Scientist: The target is a bacterial Rieske domain-containing protein: MEDFVPVKKVSELPPGKMTWVSVEGERVLLANVEGMFYALEDVCGHQRVALSKGSLEGYEVECPLHFARFDVRTGEFMLGPVAEDVPTYDVRVEDDTVYVKREPND

The starting antibody Fv, numbered sequentially along each chain, is: VH: QVQLVQSGAEVKKPGASVKVSCKAFGYTFTDYYIHWVRQAPGQGLEWVGWIKPSAGNINYAQKFQGRVTMTRDTSISTAYMELSRLRSDDTAVYYCARQKNPKRRFDIWGQGTMVTVSS VL: DIQMTQSPSSVSASVGDRVTIACRASESVRRDLNWYQQRPGKAPQLLIYAASKLQSGVPSRFSGSGSGTDFTLTINSLQPEDFATYYCQQGFDMPRTFGGGTKLEIK

A model of the two together, with the target as the first chain:
């Protein structure tokens, strides 16, 4: 846990919702899908738009600018305008607090 | 040994096309993006585009849109870049380089393929 | 496009010297900044990734620092084999873009 930071309470992000949080001064997308939390770099793999400003349907987040879709579990580009996959962050939940790893997965 | 091996040098006239191959050894070809980067004589590095071999998805730099085609054959672990309607300022060494998804660095490069376009 | 500016464009130094190369991005690239070494007639080779992480097999005399827009490559105790051109490259946005290069000449 020393390389994780607390970012949100579980109750503050209900299932089906997403938001952004600050991790080491950078925007990170945080999504709750069916009680499981996932985190991605909050930048669309197509253009420099905050991915968290889009929409979440199931496990897919849709970029608001050109509607590229990404899987929140893996960061993989799924559909739409061709885009690079998005880096993920490890997420842990402990004592109703959501933690995100300080650095993205390498 | 992990490596990318490219096809040999090409000499072309303006208006022709060239197709460069990049064969992967020693790793799972479909786990890595293949990027293409060129370097004109005495100049810096210029990104041309990428292909995701698992699905064949491509992304080209705007400058090359309409003239470049990137493909792959996963059965022989080989990526291809074809550049059409060649001009003298396309003279360059063309490199392929791999990037593990979603890591954002080129850890292994091919040896380069010199493409010379002269009238 | 994110423009990458390197300085100096060339430098001459002696074996054993410390050399510092600067790279500036026109917009934040967070920590997605890589450094490559290109020896004459050879393909580039990755030295530093994620601004400061040393690629496997790279000598510890190489180090990188910075985040956002300002980055530095440092070579401590310069060796004769370090004669090469060095490029920074941002991996944050498409298209990928490179600095103009810094040619290091050893006297």
């Amino acid at each position: 846990m020393e390389d994780f930071v607390p970012v949100k309470k579980v109750s503050e992000l209900p299932p089906g919702k997403m938001t952004w949080v600050s991790v080491e001064g950078e925007r990170v997308l945080l999504a709750n899908v069916e009680g499981m939390f996932y985190a991605l770099e909050d930048v669309c793999g197509h253009q420099r738009v905050a991915l968290s400003k889009g929409s979440l349907e199931g496990y897919e987040v849709e970029c608001p600018l050109h509607f590229a879709r990404f899987d929140v579990r893996t960061g993989e580009f799924m559909l739409g305008p061709v885009a690079e996959d998005v880096p993920t962050y490890d997420v842990r939940v402990e004592d109703d607090t959501v933690y995100v790893k300080r650095e993205p997965n390498d | 040994q992990v490596q990318l091996v490219q096809s040999g040098a090409e000499v072309k006239k303006p208006g022709a096309s060239v197709k460069v191959s990049c064969k992967a050894f020693g790793y799972t070809f479909t786990d890595y993006y293949i990027h293409w980067v060129r370097q004109a004589p005495g100049q810096g590095l210029e990104w041309v585009g990428w292909i995701k071999p698992s699905a064949g998805n491509i992304n080209y730099a705007q400058k090359f849109q309409g003239r470049v085609t990137m493909t792959r054959d996963t059965s022989i672990s080989t990526a291809y870049m074809e550049l059409s309607r060649l001009r003298s300022d396309d003279t360059a060494v063309y490199y392929c380089a791999r990037q593990k998804n979603p890591k954002r660095r080129f850890d292994i490069w091919g040896q380069g393929t010199m493409v010379t376009v002269s009238s | 496009d994110i423009q990458m500016t390197q300085s100096p464009s060339s430098v001459s130094a002696s074996v054993g010297d410390r050399v510092t190369i600067a790279c500036r991005a026109s917009e934040s690239v967070r920590r997605d900044l890589n450094w490559y070494q290109q020896r004459p007639g050879k393909a580039p080779q990755l030295l530093i990734y994620a601004a400061s992480k040393l690629q496997s097999g790279v000598p510890s005399r190489f180090s990188g620092s910075g985040s956002g827009t300002d980055f530095t490559l440092t070579i401590n105790s310069l060796q004769p084999e370090d004669f090469a051109t060095y490029y920074c490259q941002q991996g944050f946005d498409m298209p990928r873009t490179f600095g103009g290069g810094t040619k290091l000449e050893i006297k």

Colleague: All structures and effects of sequence changes here are computed predictions, not measurements.

Scientist: If a candidate with H:R105→H + L:R96→Y, in the heavy and light chains respectively, were made, would it lose grip on the target?

Colleague: Yes, its predicted grip would loosen greatly. In the starting design, H:R105 forms a salt bridge with target D106, and L:R96 with target E84. The candidate cannot be placed reliably, plausibly because histidine and tyrosine offer those acids little or no positive charge. The start remains the working design.

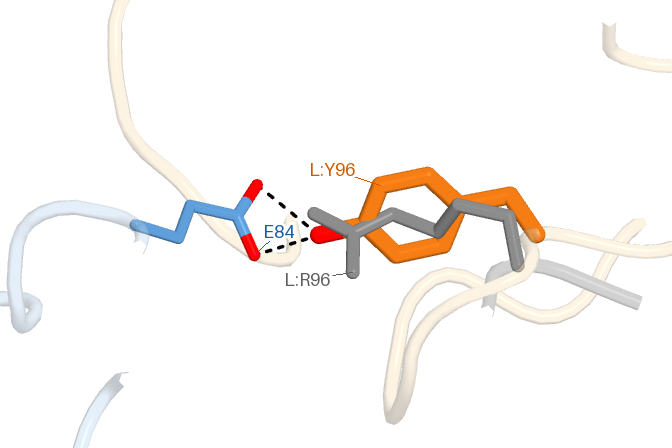
L:R96→Y is shown beside target E84, with the old side chain gray, the new one orange and the target residue blue. Each close-up shows one of several predicted models, with close polar atoms joined by dashes; the text counts only contacts that most of the models share.

Scientist: Would H:Y33→R + L:R30→K be preferred over the working design for engaging the target?

Colleague: No, the working design is predicted to bind better. H:Y33 rests against target E84 and hydrogen-bonds to target D85, while L:R30 pairs with target E26 and E41 and bonds to the backbone of target R27. The candidate's binding mode is uncertain despite its extra positive charge, suggesting that shape matters too.

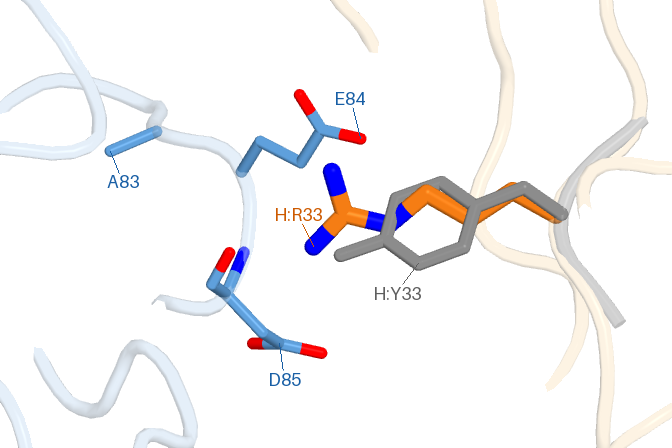
H:Y33→R is overlaid on the earlier design's pose, with target A83, E84 and D85.

Scientist: Does H:Y33→P + H:K52→Y give better affinity than the working design has?

Colleague: No, far poorer predicted affinity. Proline cannot supply the tyrosine's hydrogen bonds to target D85, and replacing H:K52 removes the charge that pairs with target E76 and D85. No dependable pose emerges, perhaps because both replacements strip partners from the same acidic patch.

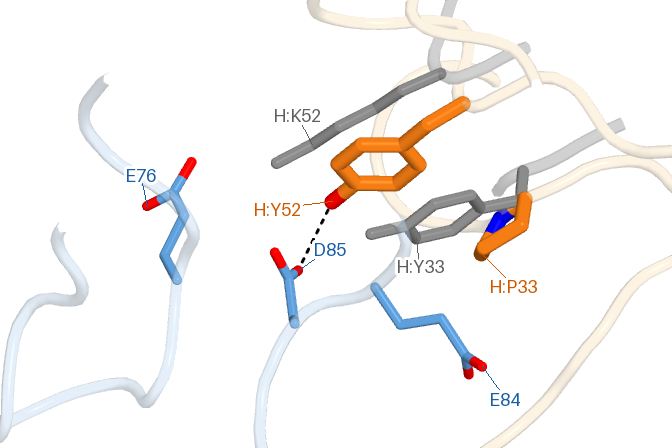
H:Y33→P + H:K52→Y is shown with target E76, E84 and D85.

Scientist: Would a candidate with H:K52→A + H:K103→Y lose grip?

Colleague: Yes, its modelled grip would be much looser. Alanine cannot keep the salt bridges from H:K52 to target E76 and D85, and the lysine that bonds to the backbone of target D106 goes too. The new arrangement is unclear, and I cannot separate the effects.

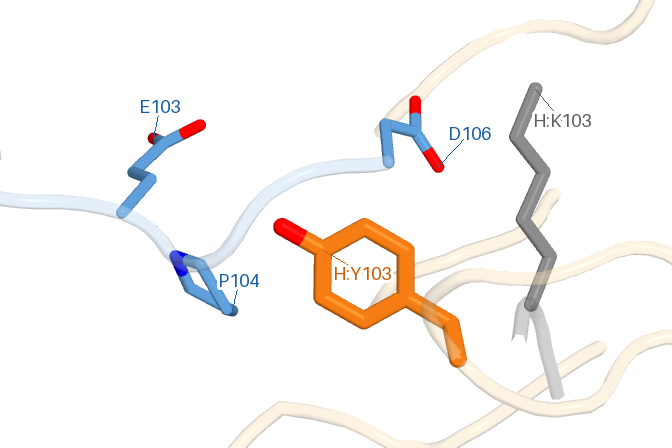
H:K103→Y is overlaid on the earlier design's pose, with target E103, P104 and D106.

Scientist: Would H:K103→N + H:R104→N be preferred over the working design?

Colleague: No, the working design is expected to bind far better. H:K103 engages target D106, while H:R104 pairs with target E41 and lies against target P87. Short, neutral asparagines probably lack the reach and charge for this, though the candidate's pose is too uncertain to tell.

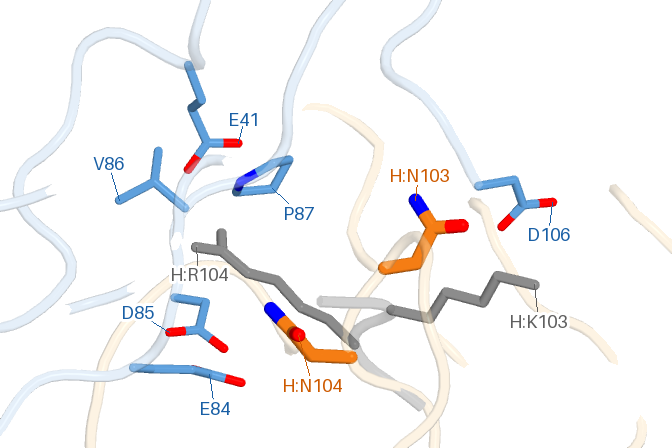
H:K103→N + H:R104→N is overlaid on the earlier design's pose, with target E41, E84, D85, V86, P87 and D106.

Scientist: Does H:W50→L + L:F92→L improve affinity?

Colleague: No, computed affinity falls sharply. H:W50 covers target V82, A83 and E84, and L:F92 sits against target V43 and R48. The candidate has no trustworthy placement. Leucine is still hydrophobic, so the broad face of one or both rings may be what is missing.

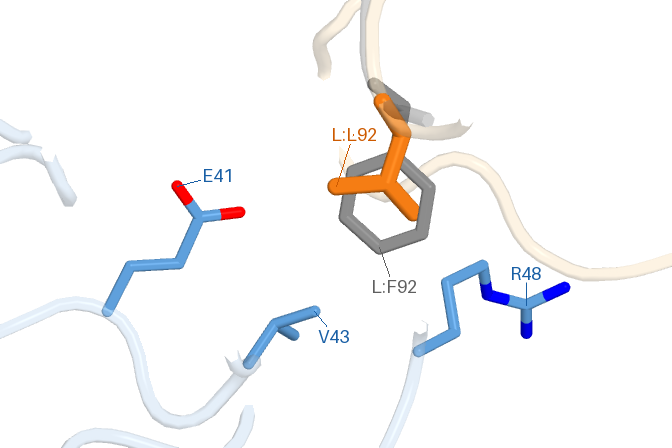
L:F92→L is shown with target E41, V43 and R48.

Scientist: If L:R96→K were made, would the binder lose grip?

Colleague: No, its predicted grip would tighten, and this becomes the working design. Lysine keeps the salt bridge from CDR-L3 to target E84. Its smaller charged tip may fit more comfortably than arginine's, but the contacts alone do not explain the gain.

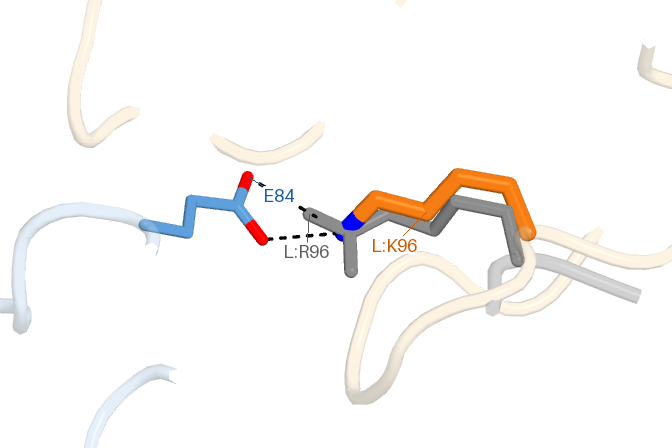
L:R96→K is shown with target E84.

Scientist: Would H:R104→W be preferred over this working design?

Colleague: No, the working design binds far better in the predictions. Arginine offers a charge to target E41 and a long stem to target P87. Tryptophan could supply packing surface but no salt bridge, and its bulk may fit poorly. Where the candidate sits is unresolved.

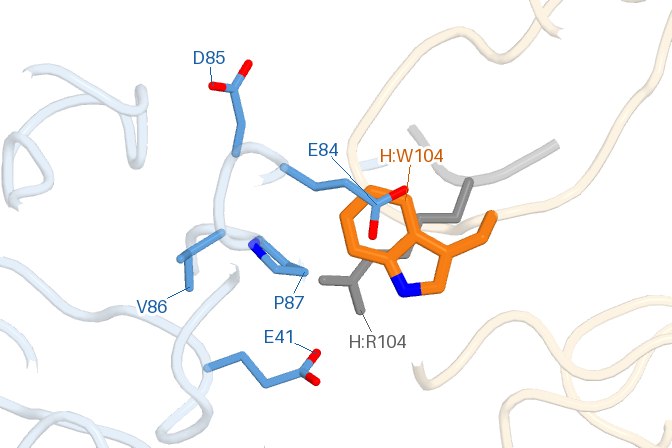
H:R104→W is shown with target E41, E84, D85, V86 and P87.

Scientist: Does H:R105→D give better affinity?

Colleague: No, much poorer predicted affinity, with no reliable pose. The salt-bridge partner of target D106 becomes an acid itself, so attraction probably turns into repulsion.

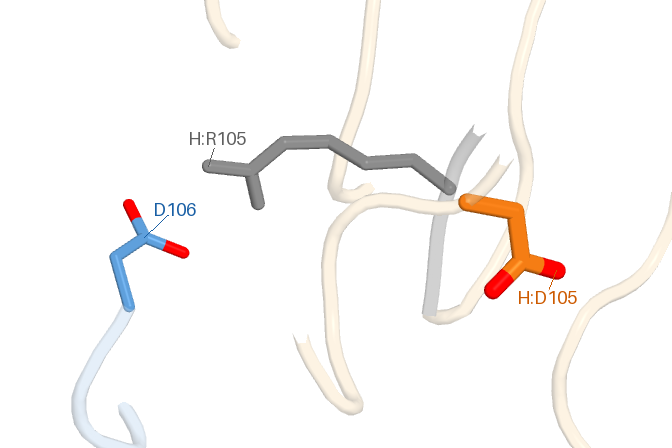
H:R105→D is overlaid on the earlier design's pose, with target D106.

Scientist: Would H:P102→L + H:K103→A loosen the binder's grip?

Colleague: No, its modelled grip would tighten, so both replacements join the working design. The proline lies along target D85, V86 and P87, whereas leucine rests on D85 alone. Alanine only grazes target D106, giving up the lysine's hydrogen bond. H:N101 also loses its contacts with target D85, and L:K53 its salt bridge to target D106. These losses do not explain a gain. Removing proline might let CDR-H3 settle more favorably, but neither replacement is tried alone.

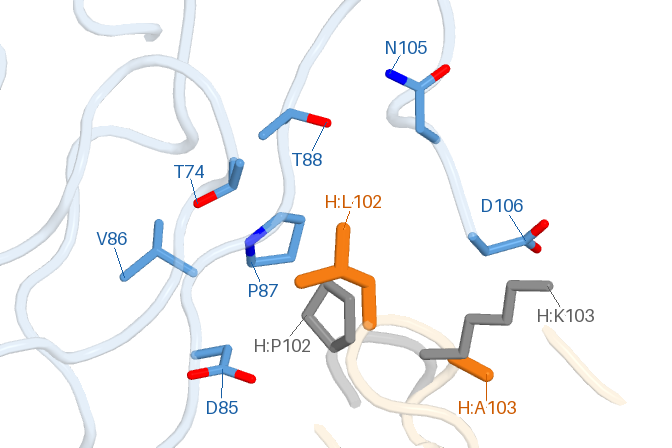
H:P102→L + H:K103→A is shown with target T74, D85, V86, P87, T88, N105 and D106.

Scientist: Would H:R104→N + L:R30→N be preferred for engaging the target?

Colleague: No, the working design is predicted to bind far better. Its H:R104 now pairs with target E41 and E84, and L:R30 with target E26 and E41. Asparagines cannot balance that cluster of negative charge, which may be why no convincing pose appears.

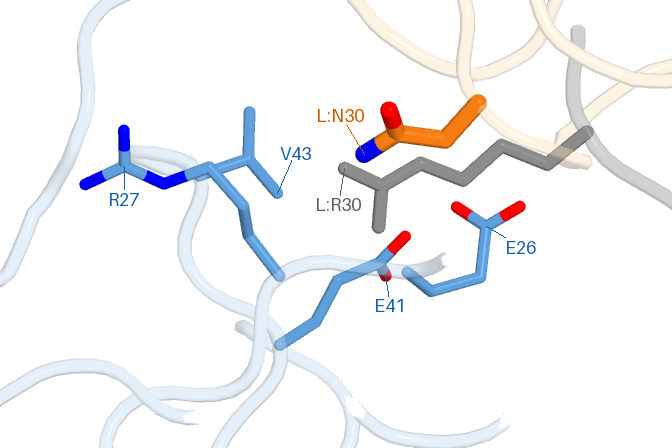
L:R30→N is shown with target E26, R27, E41 and V43.

Scientist: Does L:R30→G alone give better affinity?

Colleague: No, poorer computed affinity. Glycine makes no lasting contact with the target, so the salt bridges to target E26 and E41 disappear, along with the packing against E26. That suggests this CDR-L1 arginine contributes in its own right.

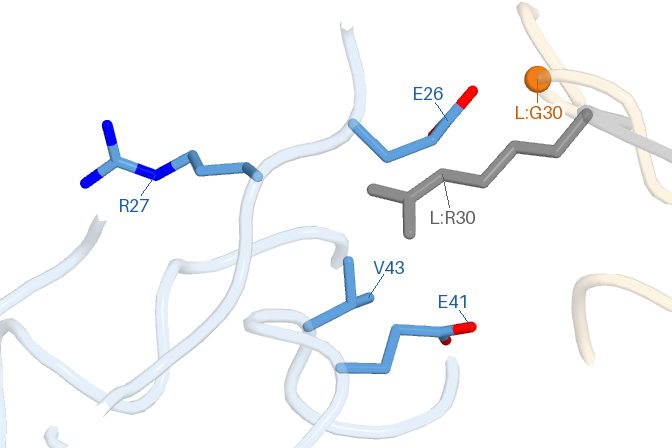
L:R30→G is shown with target E26, R27, E41 and V43.

Scientist: With L:R30→A instead, would the binder lose grip?

Colleague: Yes, its expected grip would loosen. Alanine merely brushes target E26, without the arginine's salt bridges. Elsewhere, H:N57 loses its packing against target V82, and H:L102 against target D85. Since alanine also falls short, glycine's flexibility is unlikely to be the whole explanation for the previous loss.

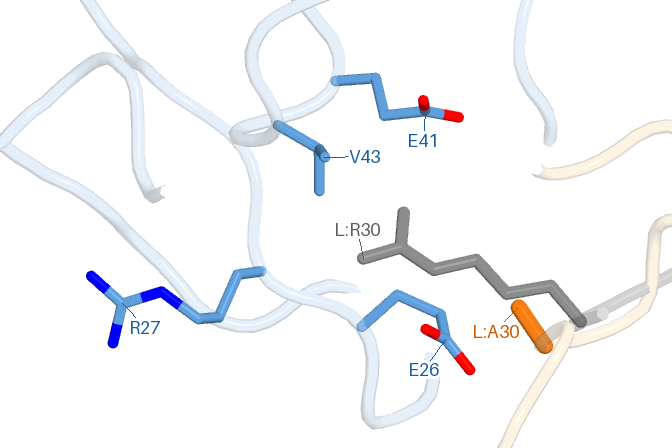
L:R30→A is shown with target E26, R27, E41 and V43.

Scientist: Would L:R30→L + L:G91→P be preferred over the working design?

Colleague: No, the working design is modelled to bind far better. Leucine hardly reaches target E26, and proline loses the glycine's faint contact with target E84. L:R31 picks up a salt bridge to target E26, and H:L102 shifts from target D85 to D106, but that does not compensate. Proline may strain CDR-L3 on top of the lost charge, though its share is unknown.

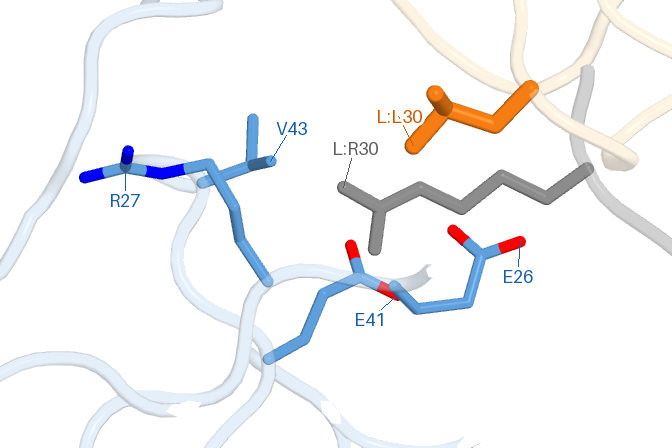
L:R30→L is shown with target E26, R27, E41 and V43.

Scientist: Does H:Q99→R + H:R104→Q improve affinity?

Colleague: No, predicted affinity is poorer. H:R99 turns a hydrogen bond with target E84 into a salt bridge, but H:Q104 gives up the bridges to target E41 and E84 and only skims target P87. L:M94 gains packing against target E84 while H:Y33 loses it, and H:L102 comes off target D85. Net charge is unchanged, so its placement seems to matter.

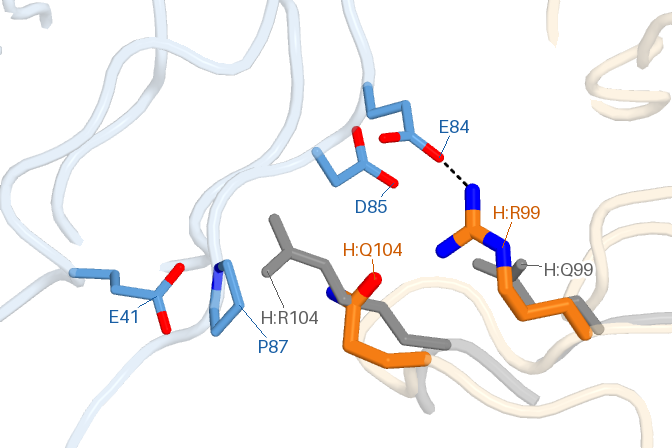
H:Q99→R + H:R104→Q is shown with target E41, E84, D85 and P87.

Scientist: If H:P53→A + H:A55→S were made, would the binder lose grip?

Colleague: No, its predicted grip would tighten, and both are carried into the working design. Neither position keeps contact with the target before or after, so contacts do not explain it. The pair might adjust CDR-H2 and how it presents the nearby H:W50 and H:K52.

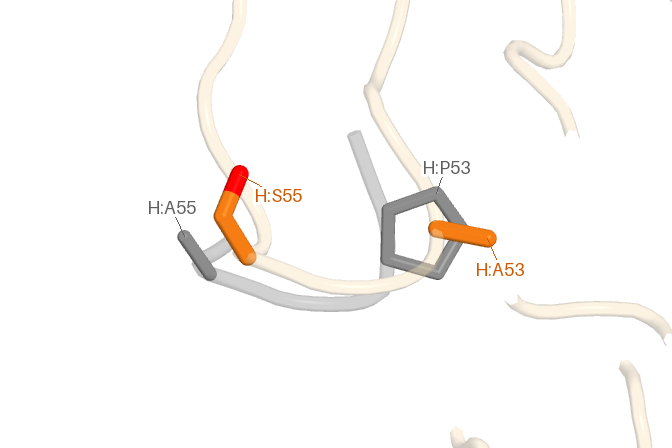
H:P53→A + H:A55→S is shown, with no target residue near enough to draw.

Scientist: Would L:R30→K + L:Y49→L be preferred over that design?

Colleague: No, the working design is expected to bind better. There, L:R30 lies against target E26 and forms a salt bridge with it, whereas lysine only brushes target E26 and V43. The framework replacement also removes a glancing contact with target D106. Arginine's longer, broader tip may suit this spot better, though lysine is never tried here alone.

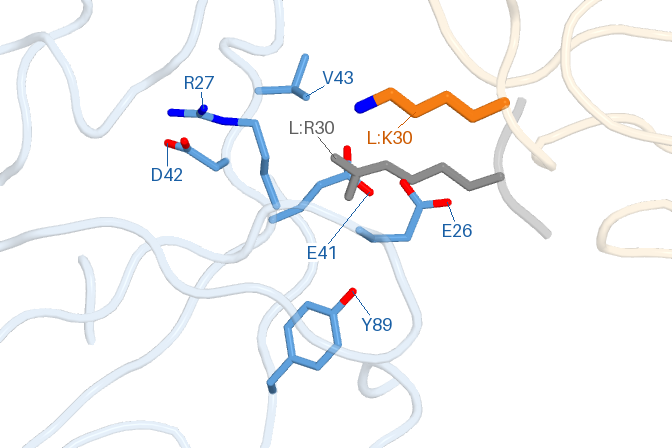
L:R30→K is shown with target E26, R27, E41, D42, V43 and Y89.

Scientist: Does H:R104→N + L:R30→H give better affinity?

Colleague: No, far poorer computed affinity. It removes the arginines that pair with target E41 and E26, and the candidate cannot be positioned with any certainty. Asparagine is neutral and histidine mostly so, which probably leaves those acids without their charged partners.

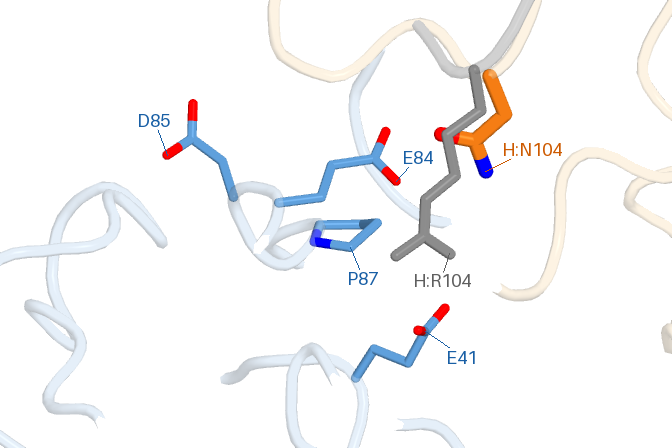
H:R104→N is overlaid on the earlier design's pose, with target E41, E84, D85 and P87.

Scientist: Which design comes out best overall?

Colleague: The one carrying L:R96→K + H:P102→L + H:K103→A + H:P53→A + H:A55→S. It is predicted to bind far better than the start, with a confidently modelled interface. Its sequence is: VH: QVQLVQSGAEVKKPGASVKVSCKAFGYTFTDYYIHWVRQAPGQGLEWVGWIKASSGNINYAQKFQGRVTMTRDTSISTAYMELSRLRSDDTAVYYCARQKNLARRFDIWGQGTMVTVSS VL: DIQMTQSPSSVSASVGDRVTIACRASESVRRDLNWYQQRPGKAPQLLIYAASKLQSGVPSRFSGSGSGTDFTLTINSLQPEDFATYYCQQGFDMPKTFGGGTKLEIK

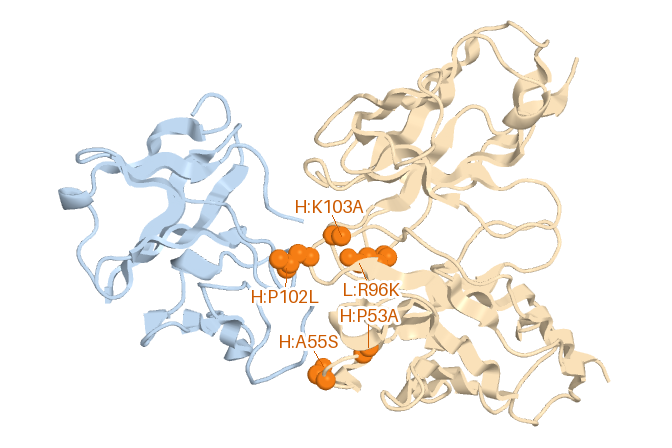
The whole final complex is shown with the target pale blue, the binder pale orange and the side chains that differ from the start as orange spheres.

Scientist: What does this target want from a binder?

Colleague: The predictions favor well-placed positive side chains facing an acidic surface made mostly of loops. That means arginine at H:104 for target E41, at H:105 for target D106 and at L:30 for target E26. Lysine serves at H:52 for target E76 and D85, and outdoes arginine at L:96 for target E84. L:K53 with target E103, and the oppositely charged pairing of L:E27 with target R48, are present but untested.

They also favor keeping the aromatic rings: H:Y33 against target E84 and D85, H:W50 over target V82 to E84, and L:F92 on target V43, although these are changed only in paired replacements. There is room to vary the loops, with leucine and alanine at H:102 and H:103, and alanine and serine at H:53 and H:55, each favored as a pair. Avoid neutralizing or reversing the main salt-bridging charges, trading away the rings, or assuming that lysine and arginine are interchangeable.